# Reading a minibinder's interface with a TauD/TfdA dioxygenase

The target, a TauD/TfdA family dioxygenase from Mycobacteriales: MVLRCIEATRPTSTQICSPSDDLKQALRRLTLLIRQESGRNAYLPAFVSSGPNTWKLRWDPRATPVGPDSARAAVEGAHPTGEVAWQPGRILILDNHRVMHRRPSVSAATGRALVRTFIIK

The starting 67-residue minibinder: QITFADPLVLDGPVTLTFTGPNLRKFVFEDRDGDDDDPYGERDDKWLNVEPSDDDESVTSDTITITV

Computed backbone of the complex, before any changes:
């Protein structure tokens, strides 16, 4: 995934979490319940692995996490492992399968505008 | 899939080229206050989602991104 900043009128950033082994274990215990527009439910694993280097995570704040409350709380409360301050023309390249991202809460609108490009095989 | 070891930060202008069979490019705008954006970053809430097959895409063996 490529994020490109078009506009930032006040200080703003993107926070990144590359999950620790403990956080991956929490994600393994969670399934995401997603209500589709068709009215059907979809249950998607929060963590998929076929080997030590062949894994991906999924976390959608619109979905309902199903599993132990301690596991959900560990994911929701995870600390950032990196942070990117935005300015126009700045670019962040990340593996969207391997990281979570968010913006920090601020007391006023930042005027932040990003273009998000996904490239998927 | 495209995999990177670590997140990379660049200041433009930059040209990025991705090569592979049938790569799909999805483009979204993430503006503050757009509550209808399913892929937009949330305040203090972690997000990791993929585009769906219903989203608009461009398919190519070579994809180039410029600032």
């Amino acid at each position: 995934m490529v994020l490109r900043c078009i506009e930032a009128t006040r200080p703003t950033s993107t926070q990144i979490c590359s999950p620790s082994d403990d956080l991956k274990q929490a994600l393994r215990r969670l399934t995401l319940l997603i209500r589709q527009e068709s009215g059907r439910n979809a249950y998607l694993p929060a963590f998929v692995s076929s080997g030590p280097n062949t894994w991906k995570l999924r976390w959608d704040p619109r979905a309902t996490p199903v599993g132990p409350d301690s596991a959900r709380a560990a994911v929701e409360g995870a600390h950032p492992t990196g942070e990117v301050a935005w300015q126009p023309g700045r670019i962040l390249i990340l593996d969207n399968h391997r990281v979570m991202h968010r913006r920090p809460s601020v007391s006023a609108a930042t005027g932040r505008a990003l273009v998000r490009t996904f490239i998927i095989k | 899939q495209i995999t990177f070891a670590d997140p990379l930060v660049l200041d433009g202008p930059v040209t990025l080229t991705f090569t592979g069979p049938n790569l799909r490019k999805f483009v979204f705008e993430d503006r503050d206050g757009d509550d209808d954006d399913p892929y937009g970053e949330r305040d203090d809430k972690w997000l990791n989602v993929e585009p769906s097959d219903d989203d608009e895409s461009v398919t190519s063996d070579t994809i180039t991104i410029t600032v």

The binder pairs one strand with the target around Ile91 and Ile93, and another along target Leu114 to Ile120. A long binder loop runs past target Asn96 to Ser105.

All structures and outcomes here are computed by structure prediction, not measured. Each mutant carries swaps in the binder and is compared with the baseline, the best design so far.

## The long loop and the first strand

The first mutant is Ile2Gly/Asp43Ile/Asp44Ala/Ile63Phe. Ile2 grazes the target, Asp43 pairs with its Arg103, Asp44 hydrogen-bonds to its Ser105, and Ile63 rests on its Ile119. Following these swaps, predicted binding is about as strong as before. That salt bridge and hydrogen bond disappear, so both seem dispensable, while Ala44 keeps its backbone bonds.

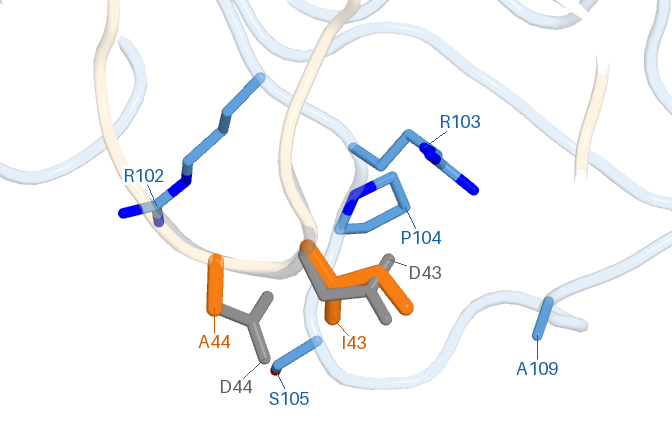
Asp43Ile and Asp44Ala near target Arg103 and Ser105, with old side chains gray, new ones orange and target residues blue. Only one of the repeated predictions is pictured each time, with dashes for its possible hydrogen bonds; a bond that most other predictions lack is treated as absent in the text.

Gln1Ser/Leu47Ser changes a terminal residue that brushes target Lys121 and a leucine touching target Pro61 and His101. What follows is a predicted gain, and this becomes the baseline. Both serines keep the old contacts, leaving the gain without a clear explanation.

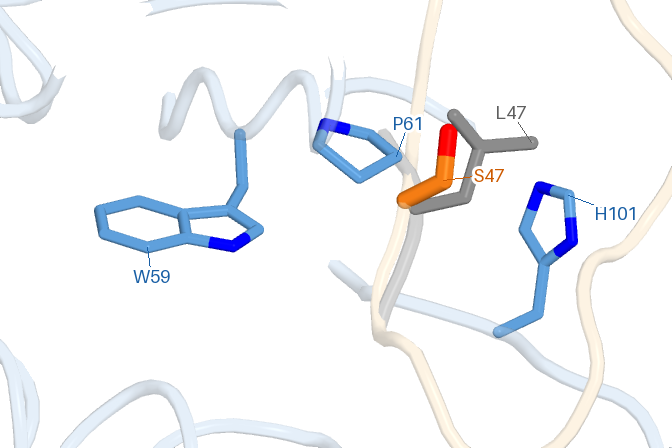
Leu47Ser beside target Pro61 and His101.

In Ile2Asn/Leu10Ser/Leu16Ile/Pro38Tyr, the old residues meet target Ile119, Ile91, Val2 and Ile93, and, faintly, Arg62. These swaps yield a far looser binder in the model. Tyr38 bonds to target Asp60, but packing on Ile119, Ile91 and Val2 is lost. Their combined loss may matter more than any one.

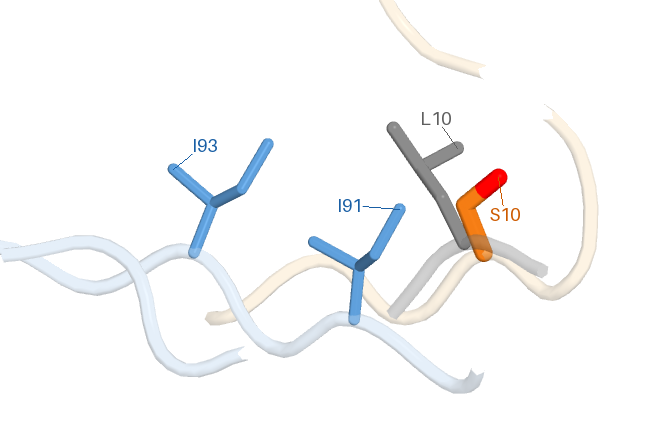
Leu10Ser near target Ile91 and Ile93.

Next is Asp32Leu/Arg42Glu/Asn48Leu/Ile63Asp. Asp32 pairs with target Arg103, Arg42 lies on target Pro61, Asn48 bonds to the target backbone at Leu57, Trp59, Asn96 and Val99, and Ile63 covers target Ile119. This mutant is predicted to bind worse. Leu32 and Leu48 pack but cannot replace polar side-chain bonds, a plausible cost, and Glu42 and Asp63 largely let go.

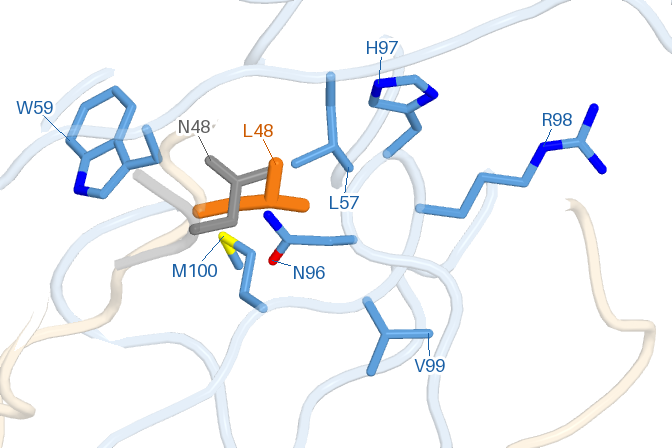
Asn48Leu among target Leu57, Trp59, Asn96 and Val99.

## Along target Arg112 to Arg116

Leu8Val/Asp30Glu alters a leucine on target Ile93 and an aspartate bridging target Arg112 and Arg116. Under these swaps, modelled binding is essentially unaffected. Val8 loses its packing but keeps its backbone bond. Glu30 preserves the salt bridges and reaches target Leu114, so either acid seems to fit.

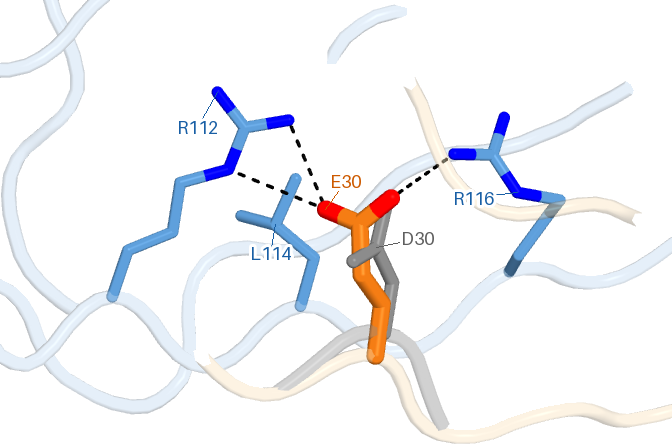
Asp30Glu with target Arg112, Leu114 and Arg116.

Glu29Leu/Asp30Glu combines the same acid swap with one at Glu29, which only skims target Leu114. The binder is expected to hold about as well as before. Leu29 also makes just glancing contact, probably too little for its chemistry to count.

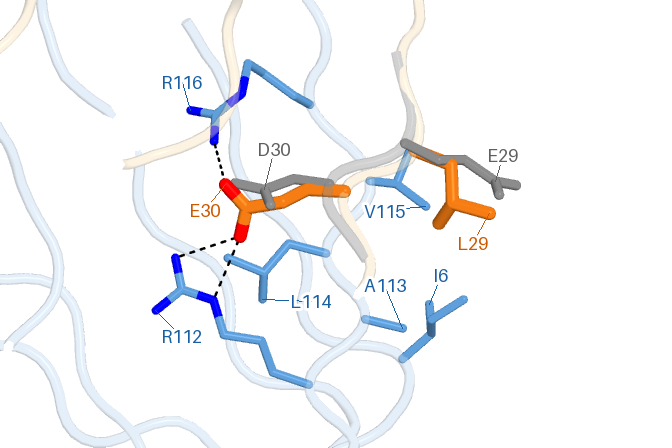
Glu29Leu and Asp30Glu near target Ile6, Arg112, Leu114 and Arg116.

In Lys25Ala/Phe26Tyr/Asp30Tyr/Asp44Gly, Lys25 starts on target Thr117 and Ile119, Phe26 on target Phe118 and Ile120, and the aspartates at target Arg112, Arg116 and Ser105. The predicted result is impaired binding. Tyr26 keeps its contacts, but Ala25 and Gly44 pull away and Tyr30 forfeits the salt bridges. Any of these losses could contribute.

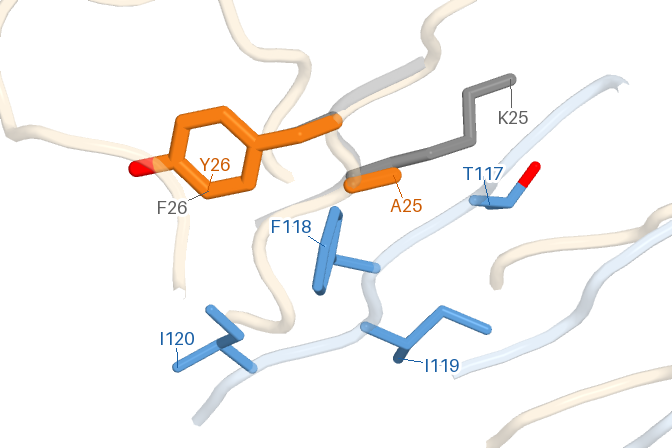
Lys25Ala and Phe26Tyr along target Thr117 to Ile120.

Asp30Glu/Lys45Gly lengthens the arginine-bound acid again and removes a side chain lying on target Pro61. It yields a binder computed to match the baseline. Gly45 gives up that packing, which apparently adds little.

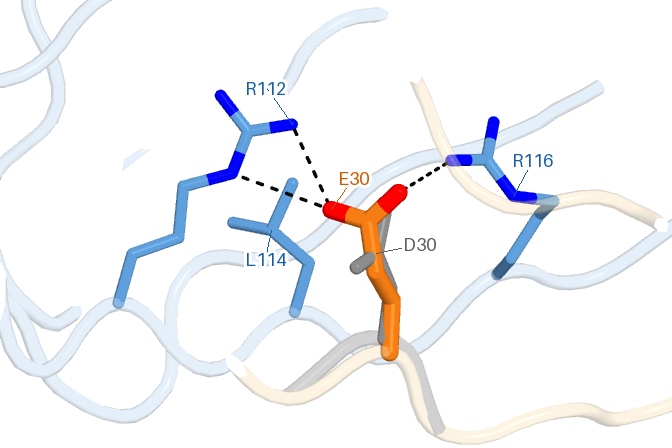
Asp30Glu facing target Arg112, Leu114 and Arg116.

## Around target Phe118 and its neighbours

Phe18Tyr/Glu29Arg/Asn48Tyr/Glu50Ile involves Phe18 on target Ile119, the peripheral Glu29, Asn48 with its bonds to target backbone, and Glu50, bonded to target Asn96 and His97. The prediction puts it below the baseline. Tyr18 and Arg29 change little, while Tyr48 and Ile50 lose side-chain hydrogen bonds, suggesting this patch prefers polar partners.

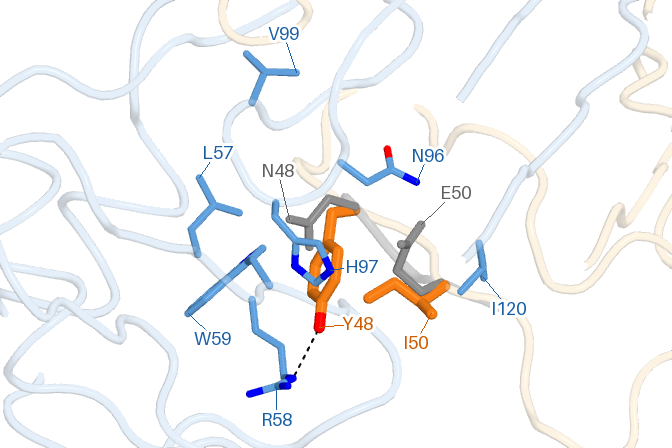
Asn48Tyr and Glu50Ile near target Trp59, Asn96 and His97.

Then comes Lys25Glu/Arg31Leu/Glu41Ala/Pro51Arg. Lys25 and Arg31 lie on target Thr117 and Ala113, Glu41 engages target Thr14, His101 and Arg112, and Pro51 sits on target Phe118 and Ile120. Modelled binding is much worse. Ala41 loses contact, Arg51 leaves Ile120, and binder Phe26 slips off Phe118. A charged side chain may disrupt this hydrophobic patch.

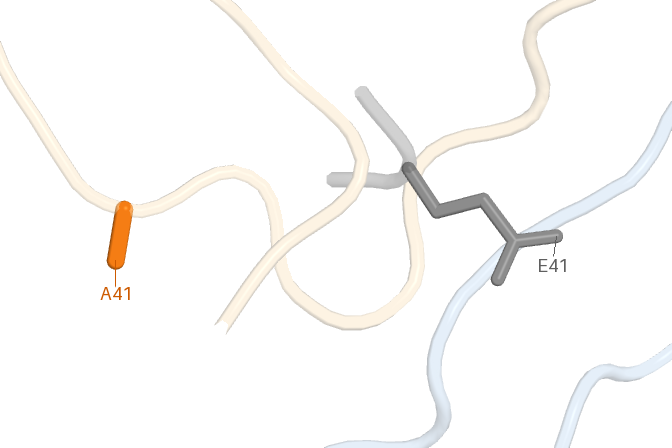
Glu41Ala, with the old binder laid onto the new pose and no target residue close enough to draw.

Asp11Tyr/Lys25Glu/Asp30Ala/Tyr39Leu replaces acids paired with target Arg90, Arg112 and Arg116, a lysine on target Thr117 and Ile119, and a tyrosine whose backbone bonds to Arg116. Predicted binding weakens. Tyr11 and Leu39 pack on target Arg90 and Phe118, which probably cannot make up for the missing salt bridges.

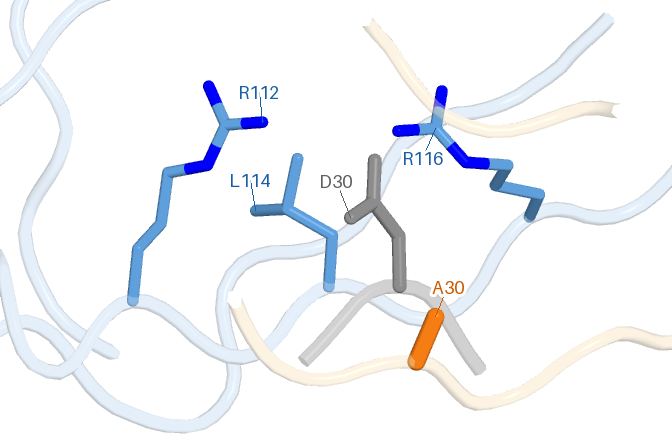
Asp30Ala opposite target Arg112, Leu114 and Arg116.

Leu8Glu/Arg31Asn changes residues resting on target Ile93 and Ala113. What follows is a predicted loss of affinity. Both lose their packing. Since Val8 did so harmlessly, the cause may be a charge beside Ile93, or Asn31.

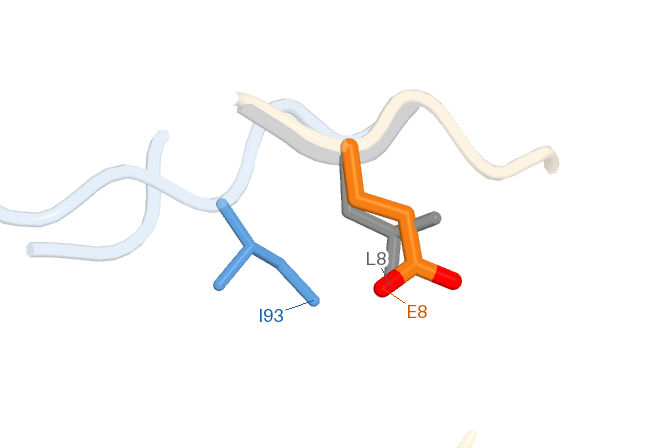
Leu8Glu beside target Ile93.

In Lys25Met/Asp30Glu/Asp36Arg/Ile65Leu, Lys25 and Ile65 share target Thr117 and Ile119, Asp30 holds the target arginines, and Asp36 has no lasting contact. This yields a tighter predicted binder and a new baseline. Met25 and Leu65 stay on Thr117, Glu30 adds target Leu114, and Arg36 remains free. Methionine may suit the mostly nonpolar surface, but no swap can be singled out, and Asp30Glu brought no gain in earlier mutants.

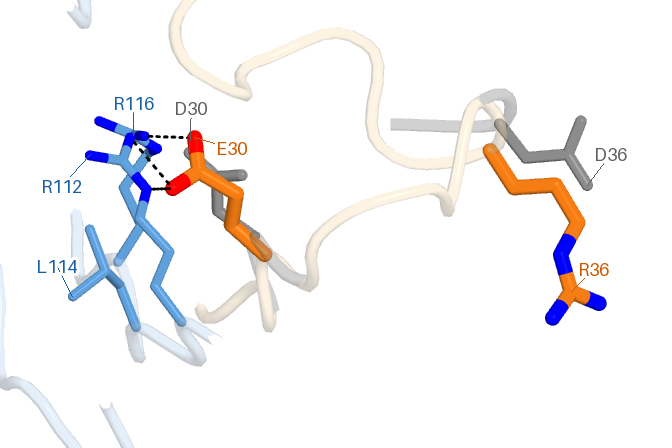
Asp30Glu and Asp36Arg, with target Arg112, Leu114 and Arg116.

## Target His101, Arg102 and the outer edges

Glu30Tyr/Trp46Asp removes the arginine-bound acid and a tryptophan nestled among target Ile16, Cys17, Ala78, Pro80, Met100 and Arg102. The model predicts worse binding. Asp46 pairs with Arg102 but abandons most of the pocket, and Tyr30 has no salt bridges. Both plausibly cost affinity.

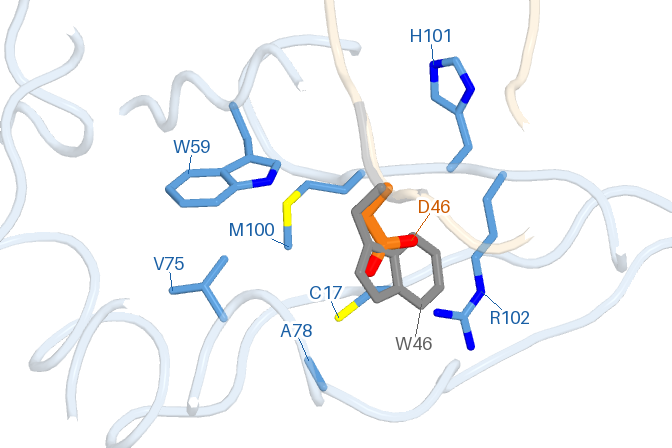
Trp46Asp among target Cys17, Ala78, Met100 and Arg102.

Leu8Phe/Glu50Asp revisits the contacts with target Ile93 and with target Asn96 and His97. Expected binding hardly changes. Phe8 still packs and Asp50 still hydrogen-bonds, so preserving the chemistry seems sufficient.

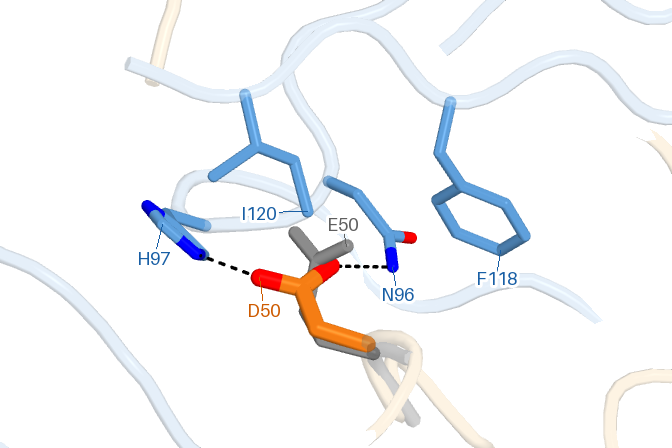
Glu50Asp near target Asn96, His97 and Ile120.

In Pro38Gln/Gly40Gln/Glu41His/Asp44Gln, the first two residues scarcely meet the target, Glu41 bonds to its Thr14, His101 and Arg112, and Asp44 to its Ser105. The mutant is predicted to bind about as strongly as the baseline. His41 detaches and Gln44 keeps only packing, while Gln38 bonds to target Arg62. Glu41 therefore looks less essential than its contacts suggest.

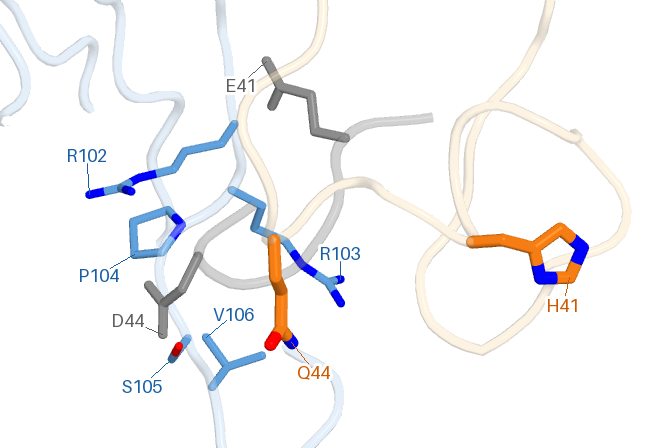
Glu41His and Asp44Gln near target Arg102 to Val106, with the old binder laid onto the new pose.

Glu30Ile/Glu41Met/Asp44Ala/Pro51Arg takes away acids at target Arg116, Arg112 and Ser105, plus the proline on target Phe118 and Ile120. The computed effect is a large impairment. The acids' polar contacts vanish, and Arg51 leaves the hydrophobic patch to lie near target Arg62, a like charge. Positions 41 and 44 have tolerated swaps, so suspicion falls on 30 and 51.

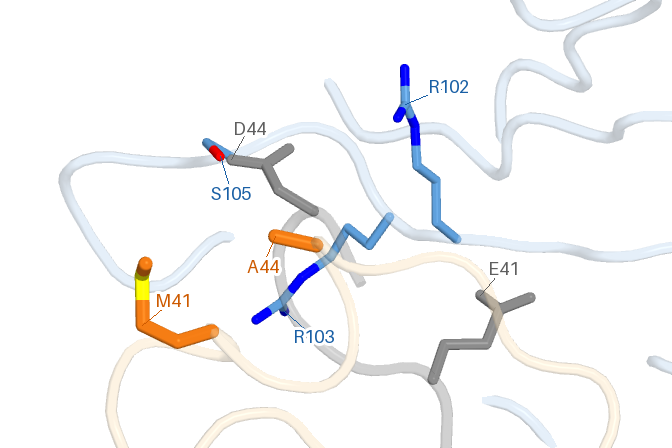
Glu41Met and Asp44Ala near target Arg102, Arg103 and Ser105, with the old binder laid onto the new pose.

Leu10Gln/Glu29Asp/Arg31Lys/Val67Tyr changes Leu10, backbone-bonded to target Ile91, the peripheral Glu29, Arg31, paired with target Glu7, and Val67, on target Arg4 and Ile91. It yields a predicted equal of the baseline. Gln10 keeps the backbone bond, Lys31 drops the salt bridge, and Tyr67 also reaches target Val2. These edges appear forgiving.

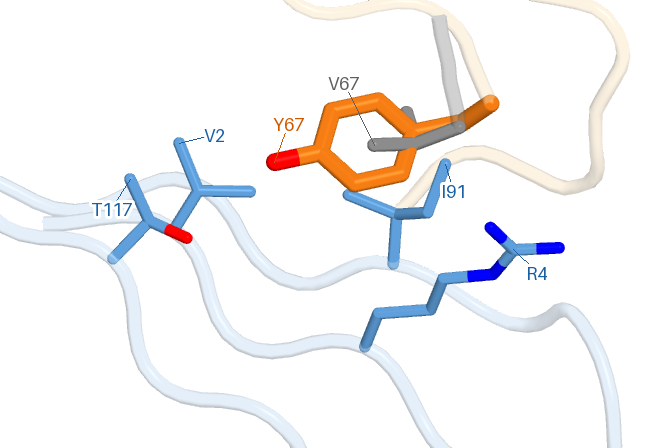
Val67Tyr against target Val2, Arg4 and Ile91.

## What this target wants

The best design carries Gln1Ser/Lys25Met/Asp30Glu/Asp36Arg/Leu47Ser/Ile65Leu. It is predicted to bind far better than the start, with a confidently modelled interface.

Its sequence: SITFADPLVLDGPVTLTFTGPNLRMFVFEERDGDDRDPYGERDDKWSNVEPSDDDESVTSDTITLTV

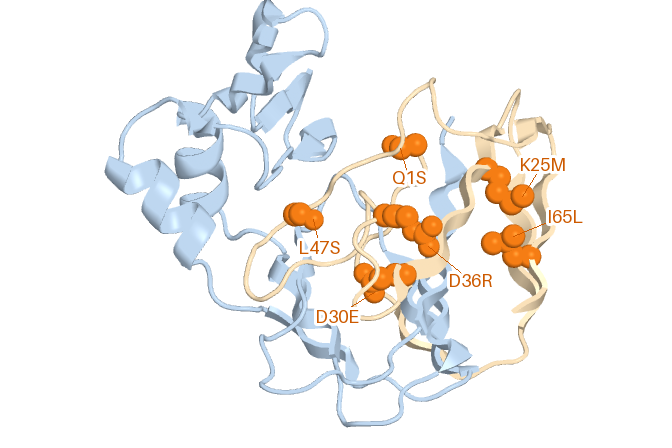
The final complex, with the target pale blue, the binder pale orange and side chains that differ from the start as orange spheres.

Because swaps always came in groups, the lessons for single positions are inferences. The predictions favor binder strands that pair with target Ile91 to Ile93 and Leu114 to Ile120, supported by nonpolar side chains at 8, 16, 26 and 63, and perhaps methionine at 25. They favor an acid at 30 facing the target arginines, and probably at 11 and 32. In the loop, they favor Trp46 in its pocket, Asn48 bonding to target backbone, an acid at 50, and Pro51 on target Phe118 and Ile120.

Binder positions 29, 43 and 45 look more flexible. The predictions argue against placing charges on hydrophobic patches, as at 8, 51 and 63, and against trading the polar bonds at 30 and 48 for hydrophobic bulk.